The target is the bacterial ribonuclease VapC.

Target sequence: MIFIDTSAFLAIENRRDAYHKQALAYRDTILQSGLGLITTDYVLDESYTIIRLRAGHAVAVQFGEDIRASRIIQIEYMTSELLEEAWRIFKSFADKEFSFTDCTSFALMEYLHIDTAFTFDGHFSQYGKFIVRP

Starting minibinder sequence: MKKSSEEAREEFKEAYKEVKDFYEEHAEGGLIFLIFGAGIMEGDATEEELERFEKRLDELEASLDPEDREEFRRLYDRFLEARRRLLQ

Structure prediction before any mutation:
Amino acid sequence: MIFIDTSAFLAIENRRDAYHKQALAYRDTILQSGLGLITTDYVLDESYTIIRLRAGHAVAVQFGEDIRASRIIQIEYMTSELLEEAWRIFKSFADKEFSFTDCTSFALMEYLHIDTAFTFDGHFSQYGKFIVRP
Amino acid sequence: MKKSSEEAREEFKEAYKEVKDFYEEHAEGGLIFLIFGAGIMEGDATEEELERFEKRLDELEASLDPEDREEFRRLYDRFLEARRRLLQ
């Protein structure tokens, strides 16, 4: 199972994204491997907001409908326990520019023992516990 | 029969790939191939999943220049025929 974040969704969805070609190539690798994807409601909130801004309301709705219809992408909703862990992570890294959304992702990945992230966000590397792909 | 099924699956994979490549050269929203691709390729997509996929292809077709639209229609017709054969 591989964690997918906002930067990867944007890279797949937007042909003009700097990482578009890399994102499509890795997407195809995941599809061939049969591995599942996991993300969070916090990542989706961020993704809907950015897609609406860049591509419009209809495109953001279509993205959301596709995610919700997916049998490949599992959506994990933040629990009180995960949010408390995310808060502890957020407090611990005063010298990093991790968003709270990043910290929820890190907390979920640790909780579920997910070691690999599909991301273009350098924060996943800076946290130092995960394999970053591509 | 077994041989024919394998041939139908390979023809379908080729036709699917051509539609996918064309779509990705012309349109946003490549996530649909991750989300629906496995079900479409394995022949177990639901009616709703297929309708969502086909609606996206219809939207692409409507946005294309006449020459690109003619090419896309050829690829899409081949995809539909190959899928029909796969499901027989």

Nothing here was measured: all structures and effects on binding are computed predictions.

The first step applies A27M/E28M to the template, the best design so far, which is initially the starting binder. In a binder loop, A27 grazes target R15, while E28 lies against that arginine and hydrogen-bonds to its backbone. Following these mutations, the binder is predicted to bind less tightly. No reliable placement emerges, possibly because methionine cannot replace the glutamate's polar contact, although either mutation could be responsible.

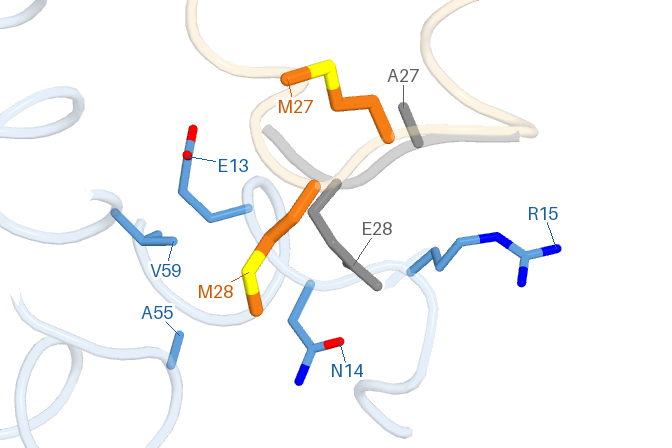
A27M/E28M beside target E13, N14 and R15, with old side chains gray, new ones orange and target residues blue. These views use one predicted model apiece and draw its polar contacts as dashes; some don't hold up in repeat predictions, and the text doesn't count them.

In E24Q/L34R, the helix 1 glutamate touches target L24 and forms a salt bridge with target R27, while the helix 2 leucine rests against target R27 and L37. The binder is modified at both sites, and its predicted affinity falls. The docking becomes uncertain. Removing an acid and adding a base near the same arginine probably makes a poor electrostatic match.

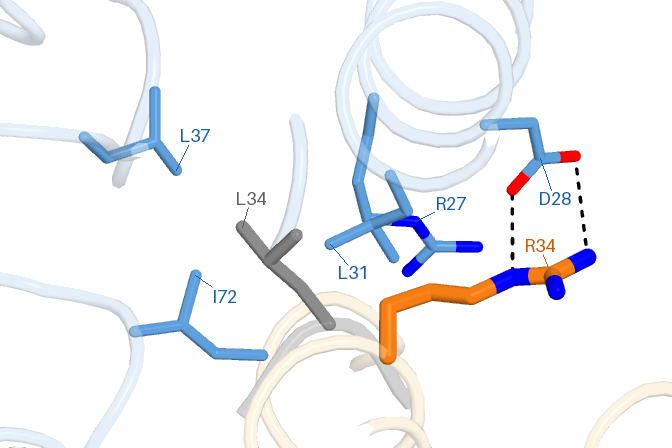
L34R near target R27, L31 and L37.

I35V shortens a helix 2 residue that contacts target D66, S70 and I73. If the binder undergoes this mutation, its complex is expected to form about as readily. Valine keeps the first two partners but loses I73, and binder L31 leaves target I12. These contacts appear dispensable, and the template stays.

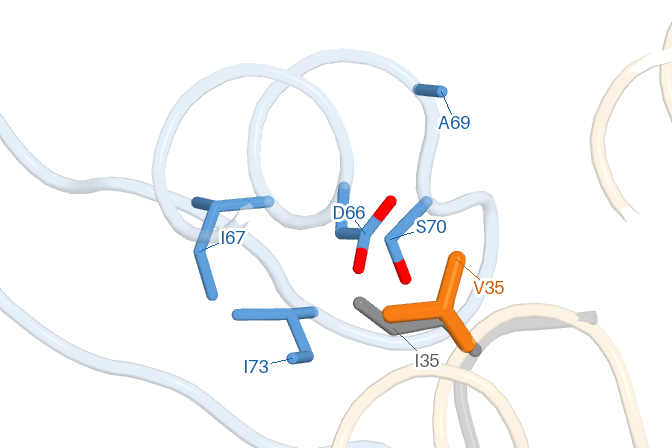
I35V among target D66, S70 and I73.

E28D shortens the loop acid that hydrogen-bonds to the backbone of target R15. With this mutation, binding is predicted to be better. Aspartate keeps the hydrogen bond and adds a salt bridge to R15, suggesting that the shorter side chain positions its charge more favorably. This design becomes the template.

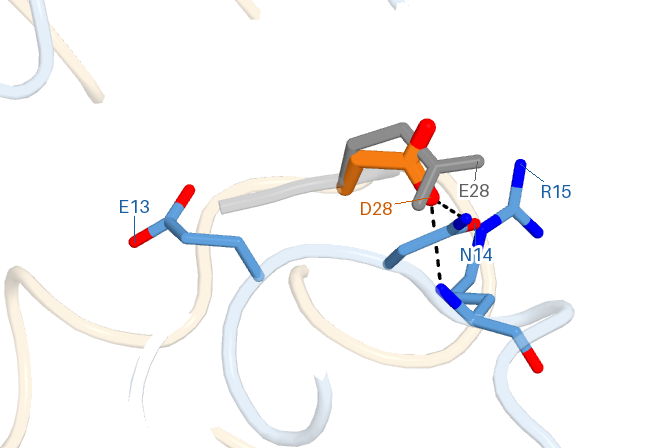
E28D beside target E13, N14 and R15.

D28N/D44V/E49Q/R56Q neutralizes four salt-bridging residues. Binder D28 pairs with target R15, loop residue D44 and helix 3 residue E49 with target R71, and helix 3 residue R56 with target D66. The resulting binder is predicted to bind far less tightly. It finds no dependable orientation, which suggests that these charge pairs matter collectively without showing which matters most.

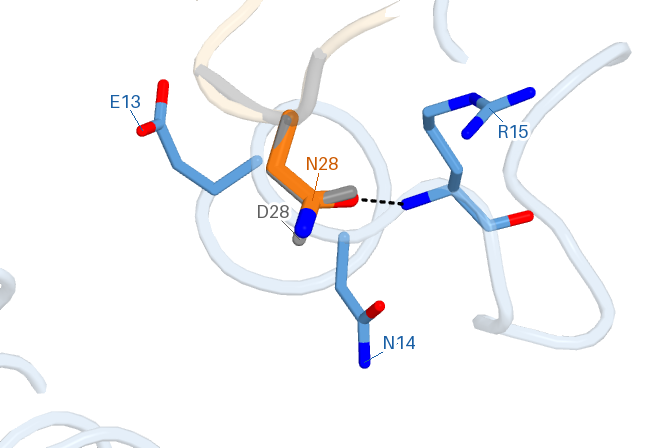
D28N beside target E13, N14 and R15.

I35V returns on the template carrying D28, where the isoleucine touches target D66, I67, S70 and I73. Predicted affinity holds steady. Valine gives up both target isoleucines, apparently at little cost, and the template keeps I35.

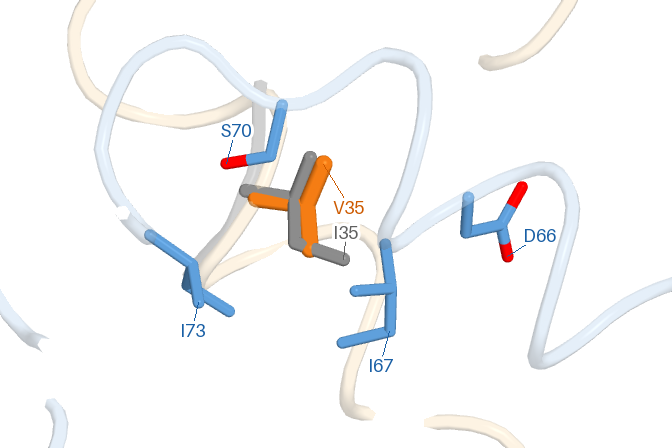
I35V among target D66, I67, S70 and I73.

A38M enlarges a helix 2 alanine that only brushes target L31 and I72. The complex is expected to form about as readily as before. Methionine reaches both residues and target G34, but the cost of ordering a flexible side chain may offset the added contact. It is not retained.

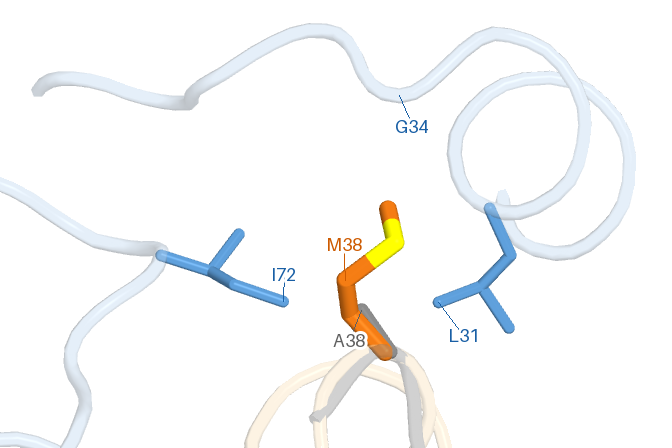
A38M with target L31, G34 and I72.

A45L/R52E changes a loop alanine at the fringe of target R71 and a helix 3 arginine lying against target A69. If these mutations are made, modelled binding is poorer. Leucine gains no firmer contact, glutamate sits near the like charge of target D66, and binder I35 loses target I73. Repulsion is a plausible cause, though R52E is not tested alone.

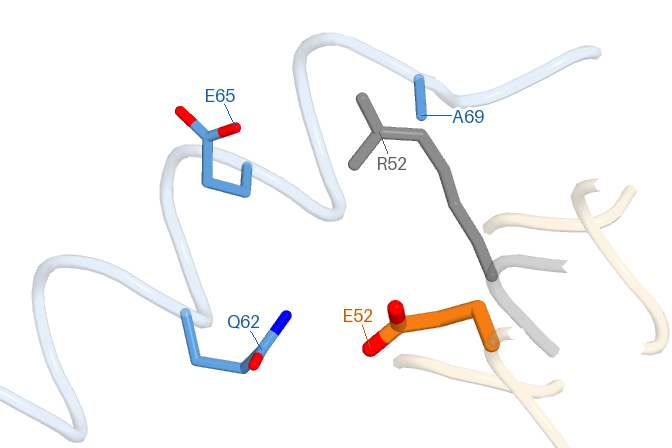
R52E near target Q62, E65 and A69.

The next step is K20F/E25K/E49P/R52Y. Binder K20 and E49 form salt bridges with target D28 and R71, respectively, the backbone of binder E25 hydrogen-bonds to target R15, and binder R52 touches target A69. Following these mutations, the binder is predicted to bind much less tightly. Its placement is unresolved. Lost charge pairs, a lysine near R15 and a proline in helix 3 could all contribute.

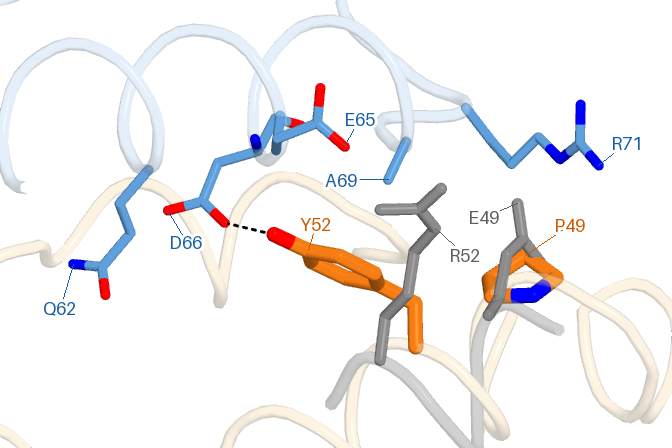
E49P/R52Y near target E65, A69 and R71.

A38P revisits the alanine loosely touching target L31 and I72. Through this mutation, predicted affinity rises. Proline settles against both hydrophobic residues. Since methionine also reaches them without benefit, the advantage probably comes from a compact, rigid ring or its effect on the backbone. P38 enters the template.

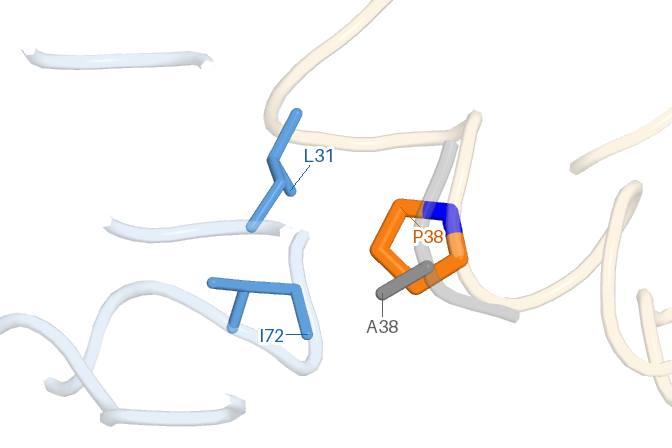
A38P with target L31 and I72.

R56Q, now alone, replaces the arginine that lies along target Q62 and pairs with target D66. The complex is expected to form far less readily. Glutamine only skims those residues, and binder L31 loses target I67. The position seems to need arginine's reach and positive charge.

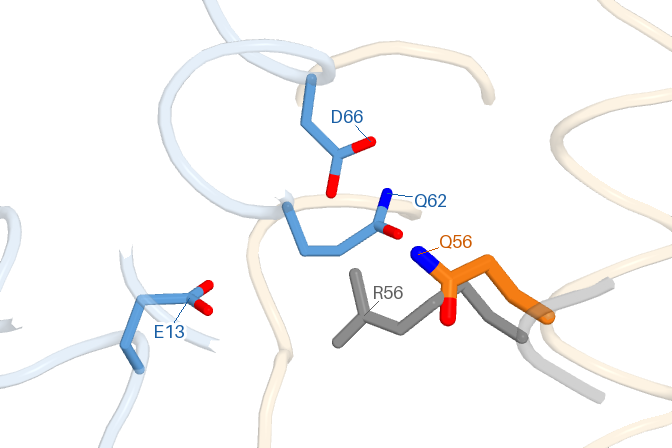
R56Q near target E13, Q62 and D66.

A27G removes the methyl group from a loop residue whose backbone, in this template, hydrogen-bonds to target R15. Binding is predicted to be poorer. That bond disappears, as does the salt bridge from binder D28 to R15. Glycine's flexibility may loosen the loop that presents both groups.

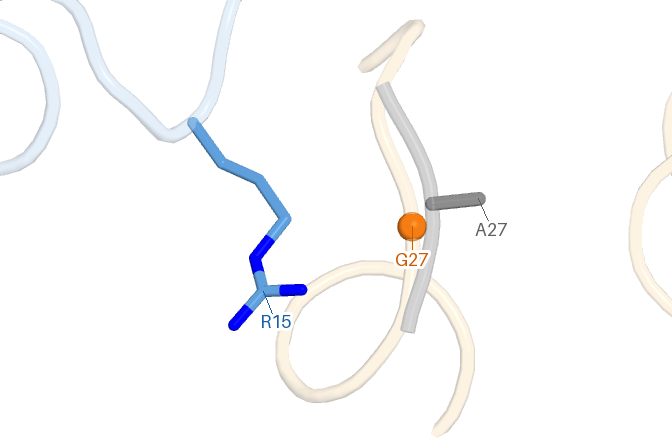
A27G beside target R15.

F33V/L34I/R56Q/E59R alters helices 2 and 3. Binder F33 grazes target R27 and L31, and binder L34 nestles against both and target L37. Binder R56 pairs with target D66, while binder E59 just reaches target Q62. This variant is predicted to bind far less tightly. I34 has no lasting contact, V33 and R59 remain marginal, the D66 salt bridge is gone, and binder L31 and I35 lose hydrophobic partners. Given its effect alone, R56Q could account for much of the decline.

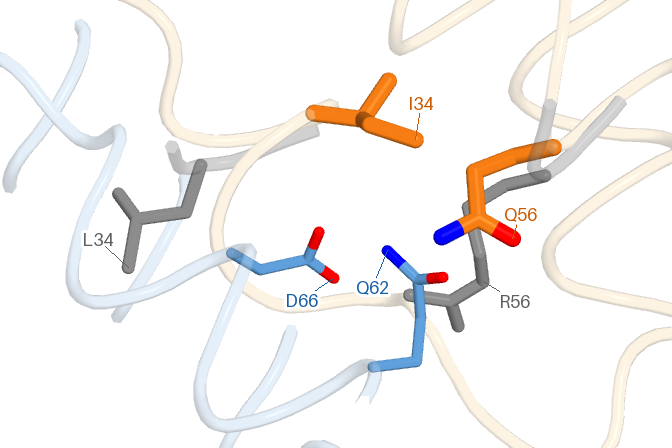
L34I and R56Q with target Q62 and D66, the old binder superimposed on the new pose.

E24D/F36Y changes the acid touching target L24 and R27, along with a helix 2 phenylalanine resting on target D66. Predicted affinity rises. Aspartate preserves the contacts, including the R27 salt bridge, and tyrosine adds a hydrogen bond to D66, although binder A27 loses its bond to target R15. A hydroxyl suits an acidic neighbor, but the two mutations' contributions cannot be separated. Both are carried forward.

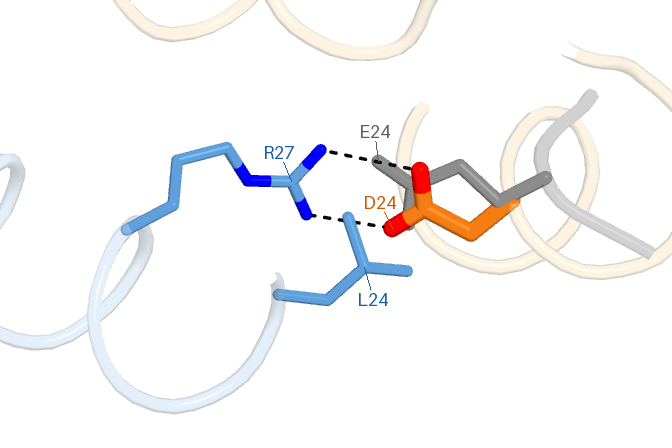
E24D with target L24 and R27.

In Y16F/I32F/G39L/E51R, binder Y16 in helix 1 and E51 in helix 3 have no persistent target contact, while I32 and G39 in helix 2 lightly touch target D66 and R71, respectively. With these mutations, the complex is expected to form more readily. F16 meets target L31 and L39 lies against target R71 and I72, while F32 stays marginal and R51 makes no steady contact. Binder K20 also closes on target D28 and L31. Added nonpolar contact may outweigh the costs: binder D44 loses its salt bridge to target R71, binder L31 leaves target I67, and binder D21 approaches the like-charged target D28. All four mutations join the template, none individually credited.

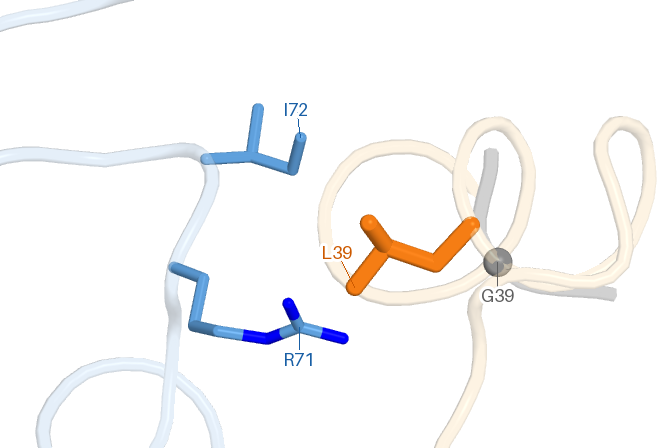
G39L with target R71 and I72.

K3N changes a residue near the binder's N terminus with no regular target contact. Predicted binding is comparable. Asparagine also stays clear of the target, which probably explains the indifference, and the template is unchanged.

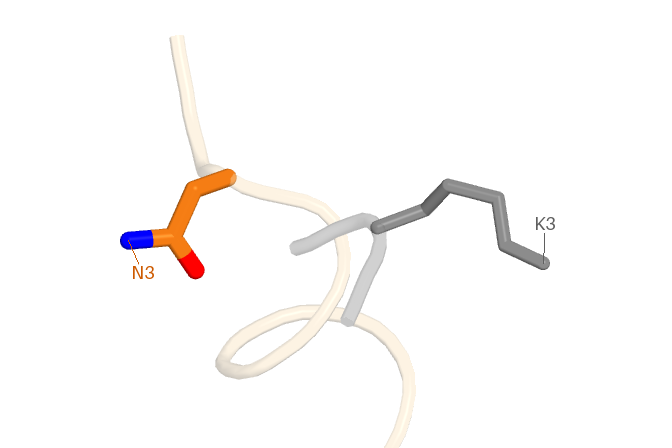
K3N, with the old binder superimposed on the new pose and no target residue close enough to draw.

A8Q replaces a helix 1 alanine that also lies outside the interface. The binder is predicted to bind about as tightly as the template. Glutamine finds no target partner either and is not kept.

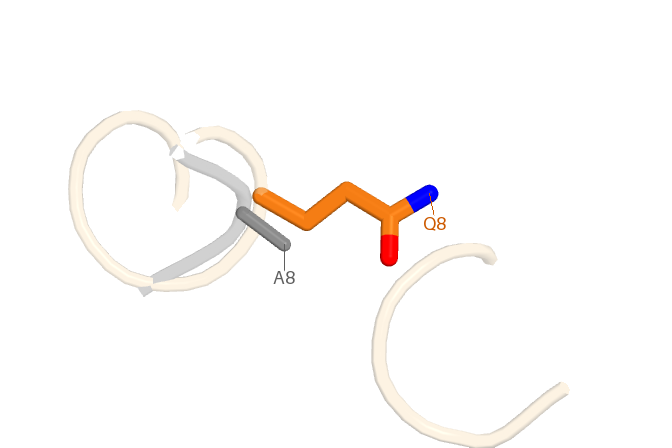
A8Q, with no target residue close enough to draw.

D24M replaces the aspartate that touches target L24 and pairs with target R27. Predicted affinity falls sharply. Methionine preserves the leucine contact but cannot form the salt bridge, and binder I35 loses target I67. Together with the earlier glutamine and aspartate variants, this points to negative charge as the essential property here.

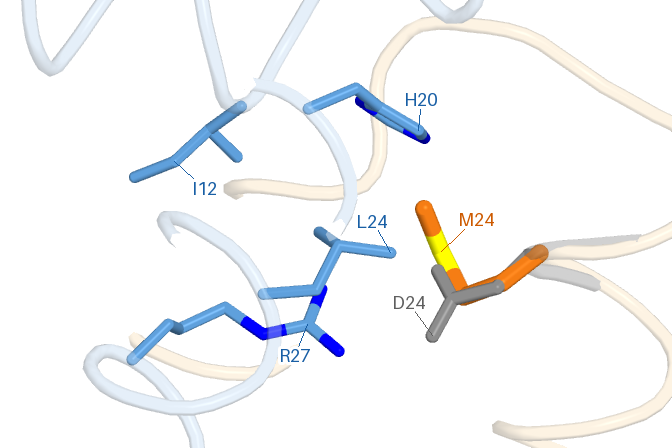
D24M near target I12, H20, L24 and R27.

I35V is tried on the current template, where the isoleucine again meets target D66, I67, S70 and I73. The complex is expected to form about as readily. Valine once more retains only D66 and S70, so the extra carbon appears to contribute little, and I35 stays.

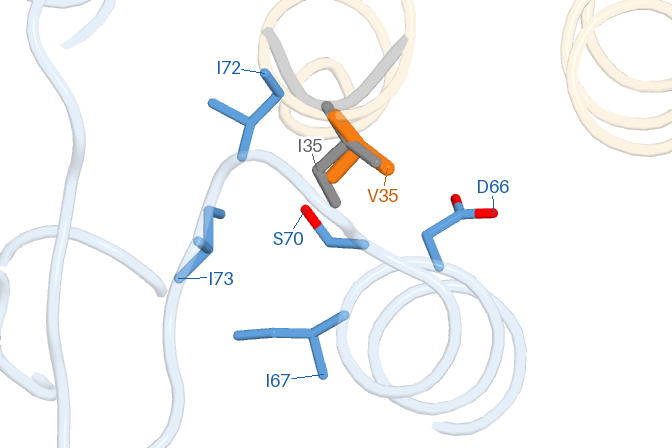
I35V among target D66, I67, S70 and I73.

The best design overall carries Y16F/E24D/E28D/I32F/F36Y/A38P/G39L/E51R. Its interface is confidently modelled, and its predicted binding is far better than that of the starting binder.

Final sequence: MKKSSEEAREEFKEAFKEVKDFYDEHADGGLFFLIYGPLIMEGDATEEELRRFEKRLDELEASLDPEDREEFRRLYDRFLEARRRLLQ

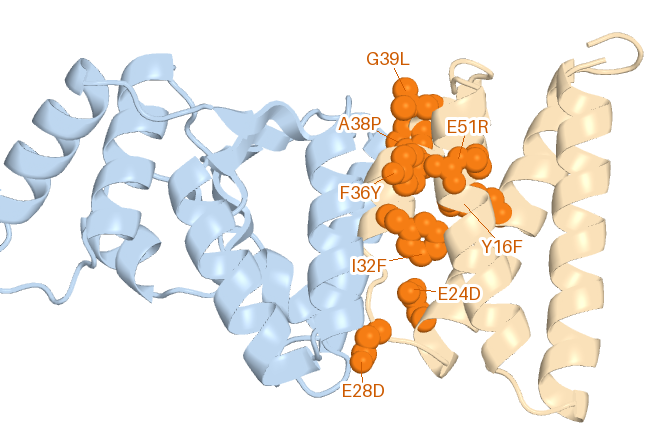
The final complex, with the target pale blue, the binder pale orange and side chains that differ from the start as orange spheres.

The predictions favor a hydrophobic center bordered by matched charges. At the center, binder L31 sits against target F9, I12, F63 and I73, and binder L34 against target I30, L31 and L37. Binder L31 is never mutated and L34 only in combinations, so their importance is inferred mainly from contacts. Position 35 accepts isoleucine or valine. The target's L31 and I72 favor proline over alanine or methionine at binder position 38, and binder F16 and L39 extend the nonpolar coverage, though neither is tested alone.

The clearest charge preferences are an acid at binder position 24, facing target R27, and arginine at position 56, facing target D66. Binder Y36 adds a hydrogen bond to D66, and binder K20 and E49 pair with target D28 and R71. The loop beside target E13 and R15 favors alanine over glycine at 27 and aspartate over glutamate at 28, although in the final model that aspartate keeps its hydrogen bond to the R15 backbone without the salt bridge. The predictions argue against neutralizing positions 24 and 56 or loosening this loop, and more tentatively against placing a base near target R27 or an acid near target D66. The substitutions tried at the distant positions 3 and 8 offer no predicted gain.